Minibinder design against Mycoplasma ribonuclease P protein

The binder covers a stretch of the Mycoplasma ribonuclease P protein component where strands with nonpolar side chains are bordered by helices and loops rich in lysine and arginine. It is a 63-residue minibinder with two helices and an acidic N-terminus.

Target sequence: MKKIYRLRKNWEFDKVLNNGKGDFLINKQLIVYFRKSKYHRVGLTVPKKFAIATQRNYFKRQLKAILREVNITDLLYDFVLIVRKDFINTSFQHKLNETKKLFEKFRKNEKK

Starting binder: DDDDDDDDDDDAFAIRILRRLARQLRRRLKRARAHDGGSDGEDVEEVMKLFEDFLREFFDDID

Modelled complex:
């Protein structure tokens, strides 16, 4: 089983966000906040307004599978992903393709 | 361990992140507007529109 450290509730995020050199990327499906870290840690959020509880868990699992496919689980970053409505209403393949594009942009930006 | 992901925190978590992102975007937009409004300013405004659309989705109770 791969090590995926979860960010704990809000106060650890406040530490990262308040003094962080983090940045973010956004498209119609996701908001991705990221910051360099000693470990790779991922927080996944599906807002309650967009889906009922069983669907939220399902979409979180889909998103974890997508993140493994785009190969971010070995990056030493804190990532926070927020799911938007468009994510919920599209196919898995579309979600995967758009997420790949978003993280290609991430990689280009971080090359510098 | 898999059962510890309660959904009660998702909205509070998103709000905290949105507050931080909004603050960061406002600073970037202020810097971009102080310059001649080159392509950097256009990218920030496009991201701001996407972010504002998300805030409308998240806080609007039209359903």
């Amino acid at each position: 089983m791969k090590k995926i450290y979860r960010l704990r509730k809000n106060w650890e995020f406040d530490k990262v966000l308040n003094n962080g050199k983090g940045d973010f990327l956004i498209n119609k499906q996701l908001i991705v906040y990221f910051r360099k870290s000693k470990y790779h840690r991922v927080g996944l959020t599906v807002p309650k307004k967009f889906a009922i509880a069983t669907q939220r868990n399902y979409f979180k699992r889909q998103l974890k599978a997508i993140l493994r496919e785009v190969n971010i689980t070995d990056l030493l970053y804190d990532f926070v992903l927020i799911v938007r409505k468009d994510f919920i209403n599209t196919s898995f393949q579309h979600k995967l393709n758009e997420t790949k594009k978003l993280f290609e942009k991430f990689r280009k930006n971080e090359k510098k | 361990d898999d059962d510890d992901d309660d959904d009660d925190d998702d909205d509070a978590f998103a709000i905290r992140i949105l507050r931080r992102l909004a603050r960061q975007l406002r600073r970037r937009l202020k810097r971009a507007r102080a310059h001649d409004g080159g392509s950097d300013g256009e990218d920030v405004e496009e991201v701001m529109k996407l972010f504002e659309d998300f805030l409308r989705e998240f806080f609007d109770d039209i359903d």

All structures and binding changes here are computed, and none is confirmed by measurement. Each step makes replacements in the binder and is compared with the reference, the best design up to that point.

Step 1. Compared with the starting design, the binder carrying D5M/D9E/Q24I shows a predicted gain in affinity. In the first helix, Gln24 hydrogen-bonds to the backbone of target Gly22, whereas Ile24 lies against target Asp23, Phe24 and Tyr33. A nonpolar side chain plausibly suits these aromatic rings, though its share of the gain is not isolated. Met5 gives up a salt bridge to target Arg6, and position 9 has no lasting contact either way. This variant becomes the reference.

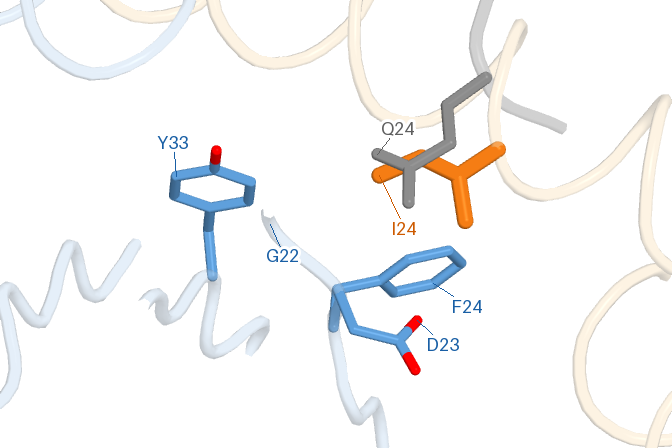
Q24I beside target Gly22, Asp23, Phe24 and Tyr33, with the old side chain gray, the new one orange and target residues blue. The close-ups each come from a single predicted structure, whose polar contacts are dashed; some don't hold up in repeat predictions, and the text doesn't count them.

Step 2. The modelled interaction made by the L18Y/E57D variant loses much strength against the reference, and no reliable bound arrangement emerges. Glu57, in the second helix, lies along target Phe50 and Lys85 and pairs with target Arg84, which the shorter aspartate may not reach. Leu18 only grazes target Ile31, so its contacts say little about tyrosine. Neither replacement is kept.

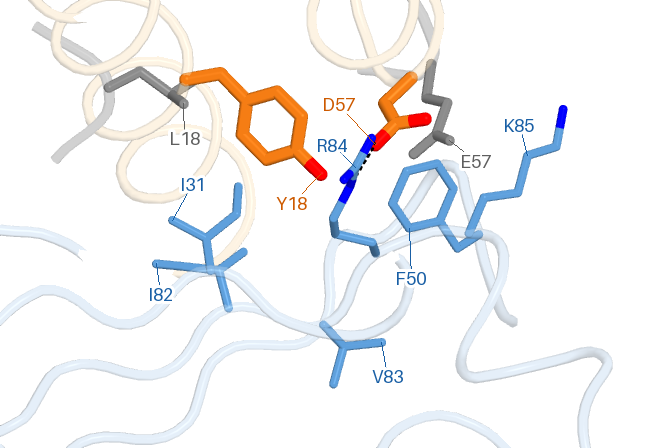
L18Y/E57D with target Ile31, Phe50, Arg84 and Lys85.

Step 3. The prediction for D10Q/D43E is improved binding. Asp10 has no stable contact in the reference, but Gln10 hydrogen-bonds to target Lys60. Asp43 only brushes target Lys105, while Glu43 forms a salt bridge with it. Both new side chains are longer, so reach may be what helps. Binder Met5 also settles against target Asn10 and Phe13 and makes a backbone hydrogen bond with target Arg8. Both replacements enter the reference.

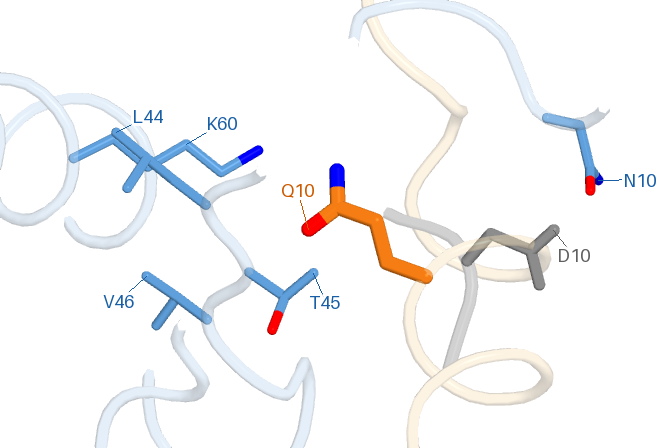
D10Q with target Thr45, Val46 and Lys60.

Step 4. D7Y/D53Y probably binds far more loosely than the reference, and the model cannot place it with confidence. Asp7 sits against target Lys48 and Arg56 and forms a salt bridge with the latter. Asp53 is just within reach of target Arg84. Exchanging acids for bulky neutral rings likely suits these basic surroundings poorly. The reference stands.

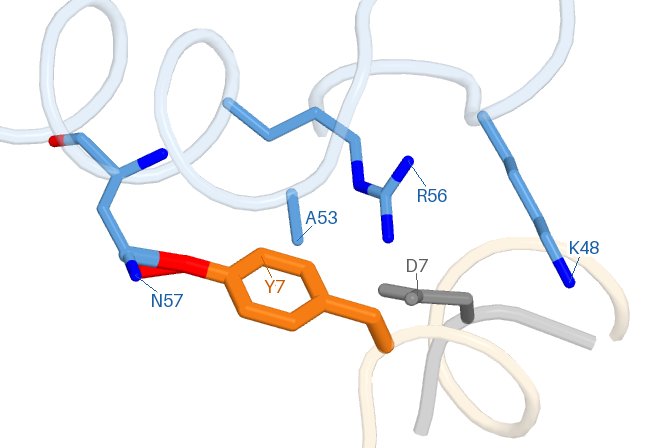
D7Y with target Lys48 and Arg56.

Step 5. R20I/D61A/D63Q makes predicted binding about the same. Arg20 hydrogen-bonds to the backbone of target Leu17 and leans on target Tyr33, while Ile20 offers only nonpolar contact with that leucine. Ala61 moves against target Lys49, and position 63 stays free. Binder Asp11 gains a salt bridge to target Lys48 as binder Asp8 loses one, so gains and losses may cancel. Nothing is carried forward.

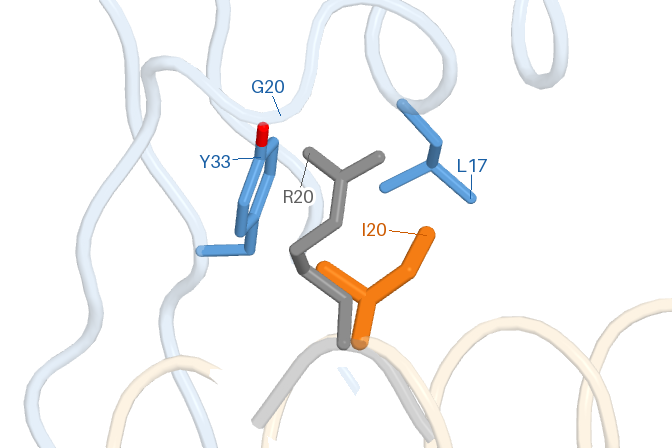
R20I with target Leu17, Gly20 and Tyr33.

Step 6. Relative to the reference, the binder carrying D11Y/L21W shows a large predicted loss of affinity and has no dependable placement. Asp11 hydrogen-bonds to the backbone of target Lys48, and Leu21 fits against target Phe24 and Ile31. Large aromatic rings could crowd either site. The variant is dropped.

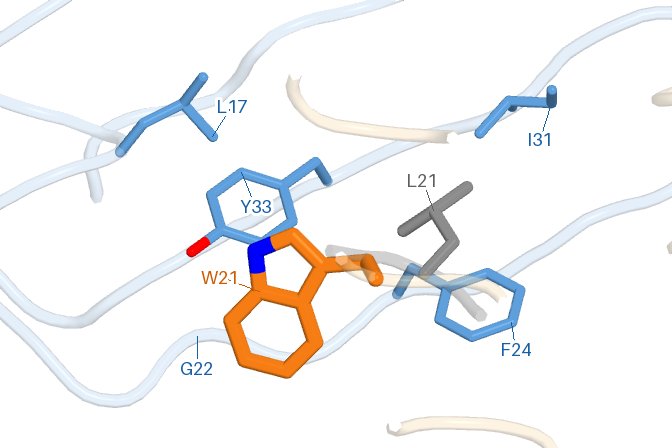
L21W, laid onto the earlier design's pose, with target Phe24, Ile31 and Tyr33.

Step 7. The computed interaction of the L18F/R28M variant is much weaker than that of the reference, and its position on the target is uncertain. Arg28 forms a salt bridge with target Asp23 and a hydrogen bond to the backbone of target Phe24, and methionine can supply neither. A ring at position 18 might also disturb the packing between the binder's helices, though the contacts do not show this. The reference is unchanged.

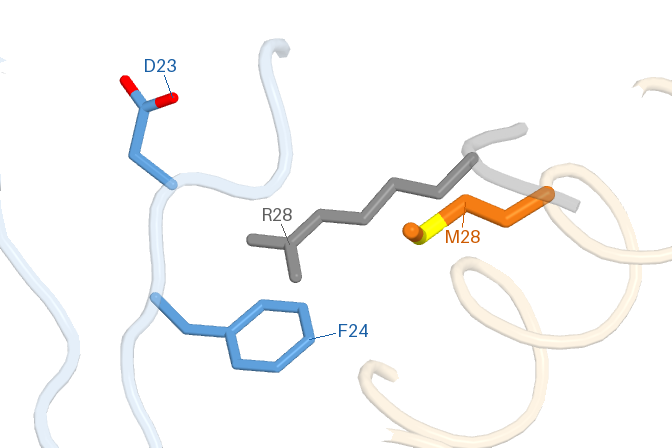
R28M with target Asp23 and Phe24.

Step 8. For D4E/R20K/R28M/F58H, the model gives severely impaired binding. Glu4 switches its salt bridge from target Arg6 to Arg8, and Lys20 keeps the hydrogen bond to target Leu17 while adding one to Tyr33. Met28, however, has no lasting contact, and His58 leaves target Pro47 for Phe50. Binder Glu43 also loses target Lys105. The missing charge at position 28 is a plausible contributor, as in step 7. The set is discarded.

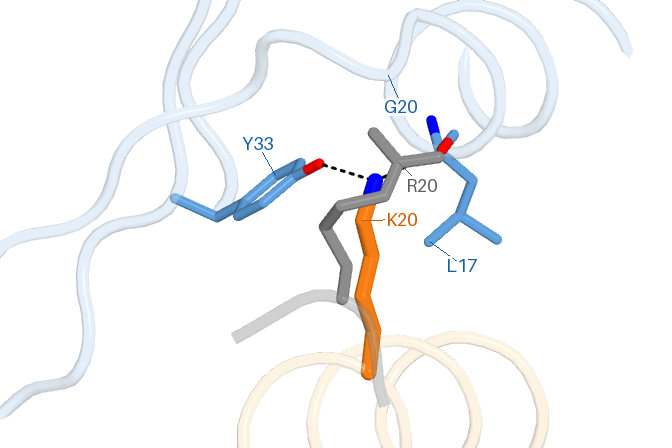
R20K with target Leu17, Gly20 and Tyr33.

Step 9. R16K/I62V is probably indistinguishable from the reference in the model. Lys16 preserves the salt bridge to target Asp14, although it loses the arginine's contact with target Leu17. Neither residue at position 62 engages the target steadily. These conservative replacements appear tolerated but are not adopted.

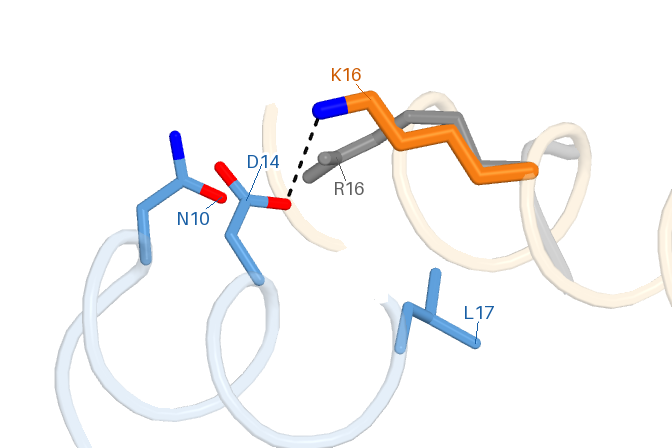
R16K with target Asn10, Asp14 and Leu17.

Step 10. Q10L/L18K/E43D/E57D makes predicted binding far weaker, with no trustworthy complex. Leucine cannot make the hydrogen bond from Gln10 to target Lys60, and shorter acids at positions 43 and 57 may fall short of target Lys105 and Arg84. Lys18 puts a charge at a previously nonpolar site. Any of these could matter, and none is kept.

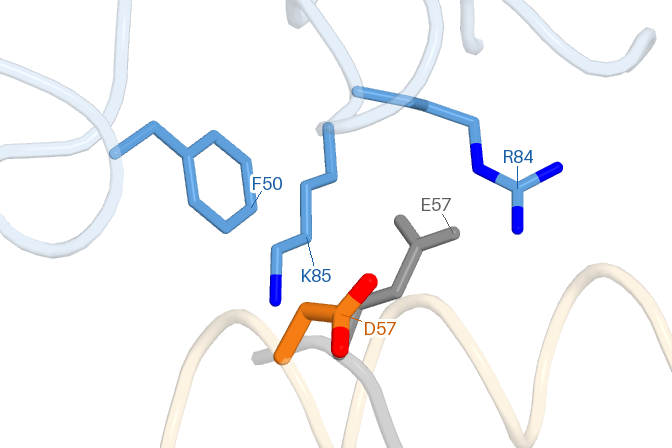
E57D with target Phe50, Arg84 and Lys85.

Step 11. Against the reference, the binder carrying R16K/L21Q/L25E shows essentially no change in predicted affinity. It sits differently, however. Gln21 leaves target Phe24 and Ile31 to hydrogen-bond with Asn18, Glu25 still touches target Phe24, and Lys16 loses target Asp14. Binder Asp7 trades target Arg56 for Arg6, and binder Asp4 pairs with target Lys9. These new polar contacts may offset the losses. The reference stays.

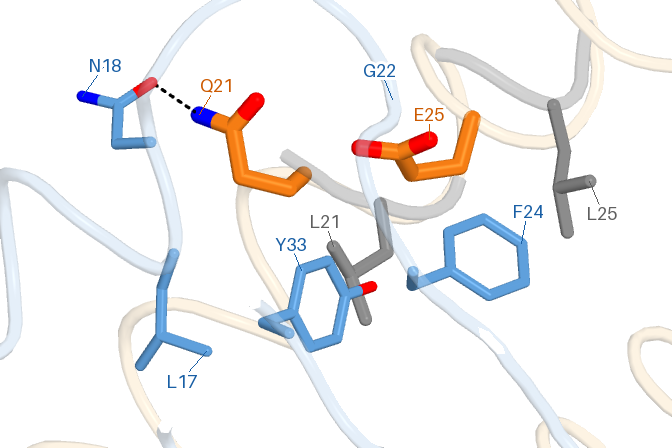
L21Q/L25E, with the old binder laid onto the new pose, beside target Asn18, Phe24 and Tyr33.

Step 12. The predicted interaction of the D7L/F54K/D61S/I62Y variant falls far below the reference, and no convincing binding geometry is found. Phe54 nestles among target Ile31, Phe50, Ile82 and Arg84, a largely nonpolar site with a positive edge that should disfavor lysine. Leu7 removes the acid facing target Arg56, while positions 61 and 62 have little contact to lose. The variant is set aside.

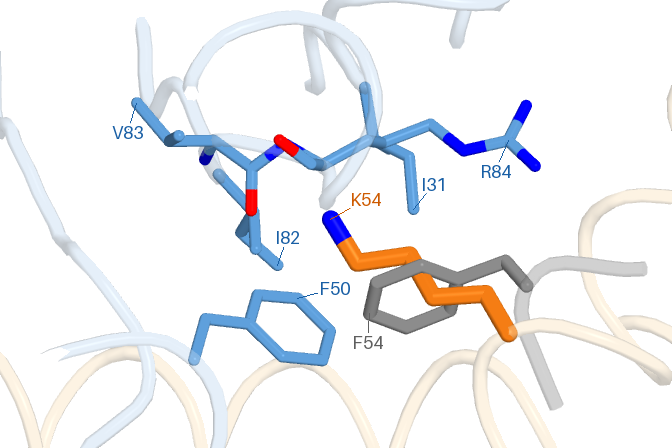
F54K, laid onto the earlier design's pose, with target Ile31, Phe50, Ile82 and Arg84.

Step 13. The model's result for A14I/I17L/R28K/D61A is greatly improved binding. Ala14 hardly reaches target Ile82, whereas Ile14 meets target Thr45, Pro47 and Ile82, apparently filling unused space. Binder Leu17 keeps target Ile82 and exchanges target Leu17 and Val80 for Tyr33. Lys28 retains the salt bridge to target Asp23. Ala61 touches target Phe50 and hydrogen-bonds through its backbone to Lys49, although D61A brings no gain among the replacements of step 5. Binder Gln10 adds contacts with target Thr45 and Val46. The credit cannot be divided, and the whole set enters the reference.

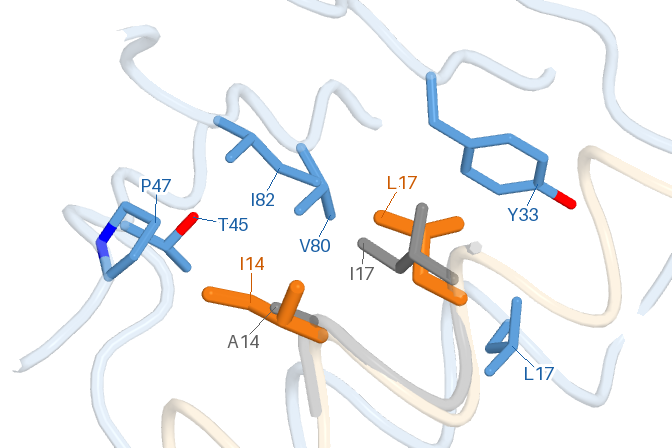
A14I/I17L with target Tyr33, Thr45, Pro47, Val80 and Ile82.

Step 14. V47S/D53E is expected to bind about as tightly as the reference. Val47 rests on target Phe24 and Ile26, while Ser47 only skims Ile26. The longer Glu53 gains a salt bridge to target Arg84, which may compensate for the lost nonpolar contact. Neither is retained.

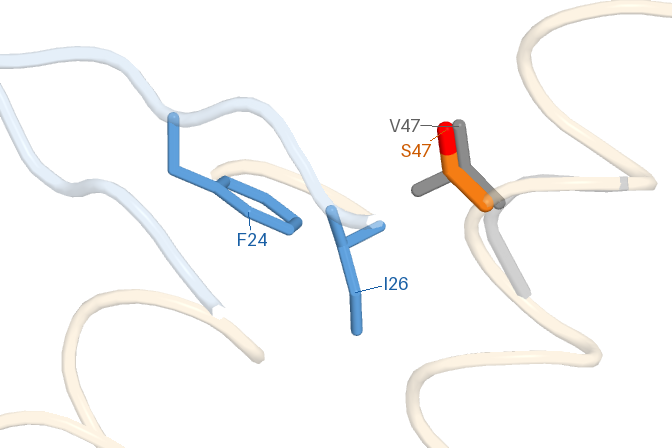
V47S with target Phe24 and Ile26.

Step 15. M5K/D8E/R20W makes computed binding weaker. Met5 lies along target Lys9, Asn10 and Phe13, but Lys5 finds no steady partner, perhaps repelled by this basic region. Glu8 loses the salt bridge to target Lys48. Trp20 meets target Gly20 and Tyr33 but gives up the backbone hydrogen bond to Leu17, a loss tolerated in step 5. The reference holds.

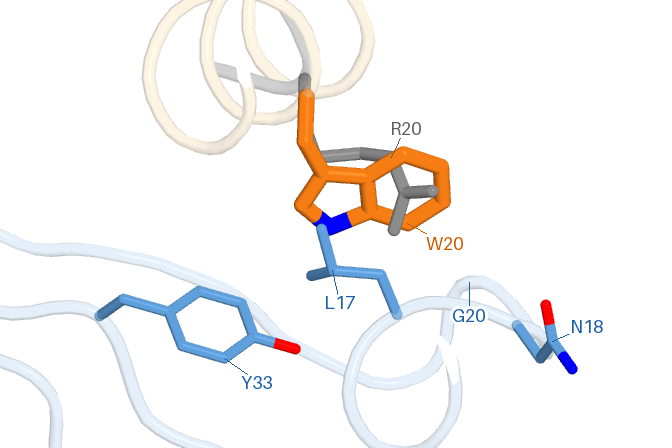
R20W with target Leu17, Gly20 and Tyr33.

Step 16. Compared with the reference, the binder carrying D3E/F13H/E43D/F58Y shows a large predicted loss of affinity. Binder Phe13 contacts target Phe13, Leu17 and Val80, but His13 turns to target Asp14 and the binder shifts. Asp43 no longer reaches target Lys105. Glu3 gains a salt bridge to target Arg8 and Tyr58 adds target Lys49 and Phe50, evidently without making up the difference. The variant is not kept.

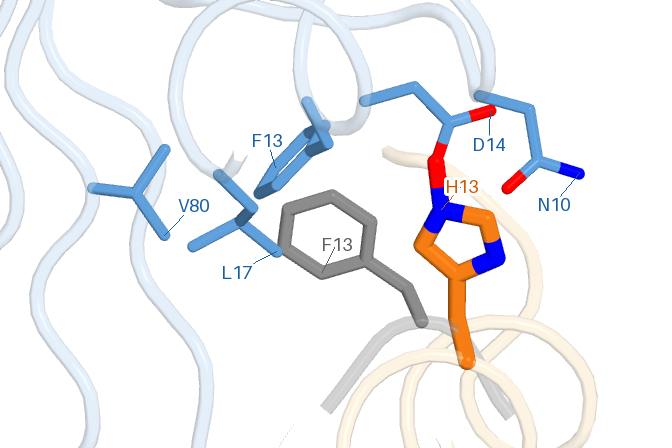
F13H with target Phe13, Asp14, Leu17 and Val80.

The best design overall comes from step 13 and carries D5M/D9E/D10Q/A14I/I17L/Q24I/R28K/D43E/D61A. It is predicted to bind far better than the start, with a confidently modelled interface.

Final binder: DDDDMDDDEQDAFIIRLLRRLARILRRKLKRARAHDGGSDGEEVEEVMKLFEDFLREFFDAID

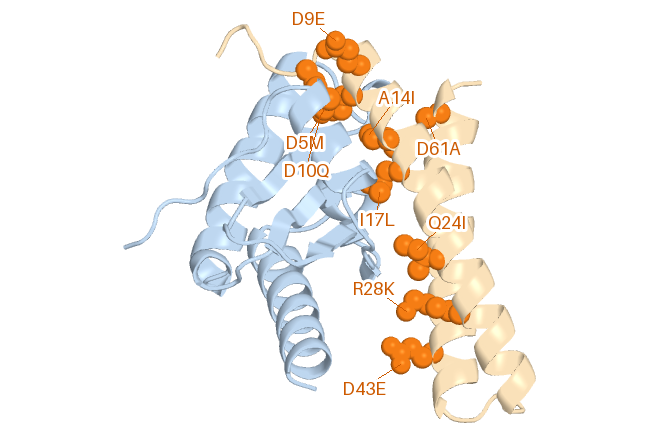
The final complex, with the target pale blue, the binder pale orange and side chains that differ from the start as orange spheres.

For this target, the predictions favor a nonpolar center with polar and charged partners around it. Binder Phe13, Ile14 and Leu17 cover target Phe13, Pro47, Val80 and Ile82, and binder Phe54 occupies the site by target Ile31 and Phe50. Binder Leu21, Ile24, Val47 and Leu50 cover target Phe24 and Ile26, although positions 21 and 47 tolerate polar residues when other contacts form. Binder Met5 and Phe58 extend the nonpolar contact.

At the rim, the favored binder has aspartates at 7, 8 and 11 facing target Arg56 and Lys48, and glutamine at 10 for target Lys60. It has glutamates at 43 and 57, long enough to reach target Lys105 and Arg84, and a positive residue at 28 for target Asp23.

The predictions argue against shortening those glutamates, removing the charge at 7 or 28, putting polar residues at 13 or 54, adding bulky rings at 11 or 21, and replacing Leu18 with an aromatic or charged residue. Every step combines replacements, so these preferences are inferred from groups of changes.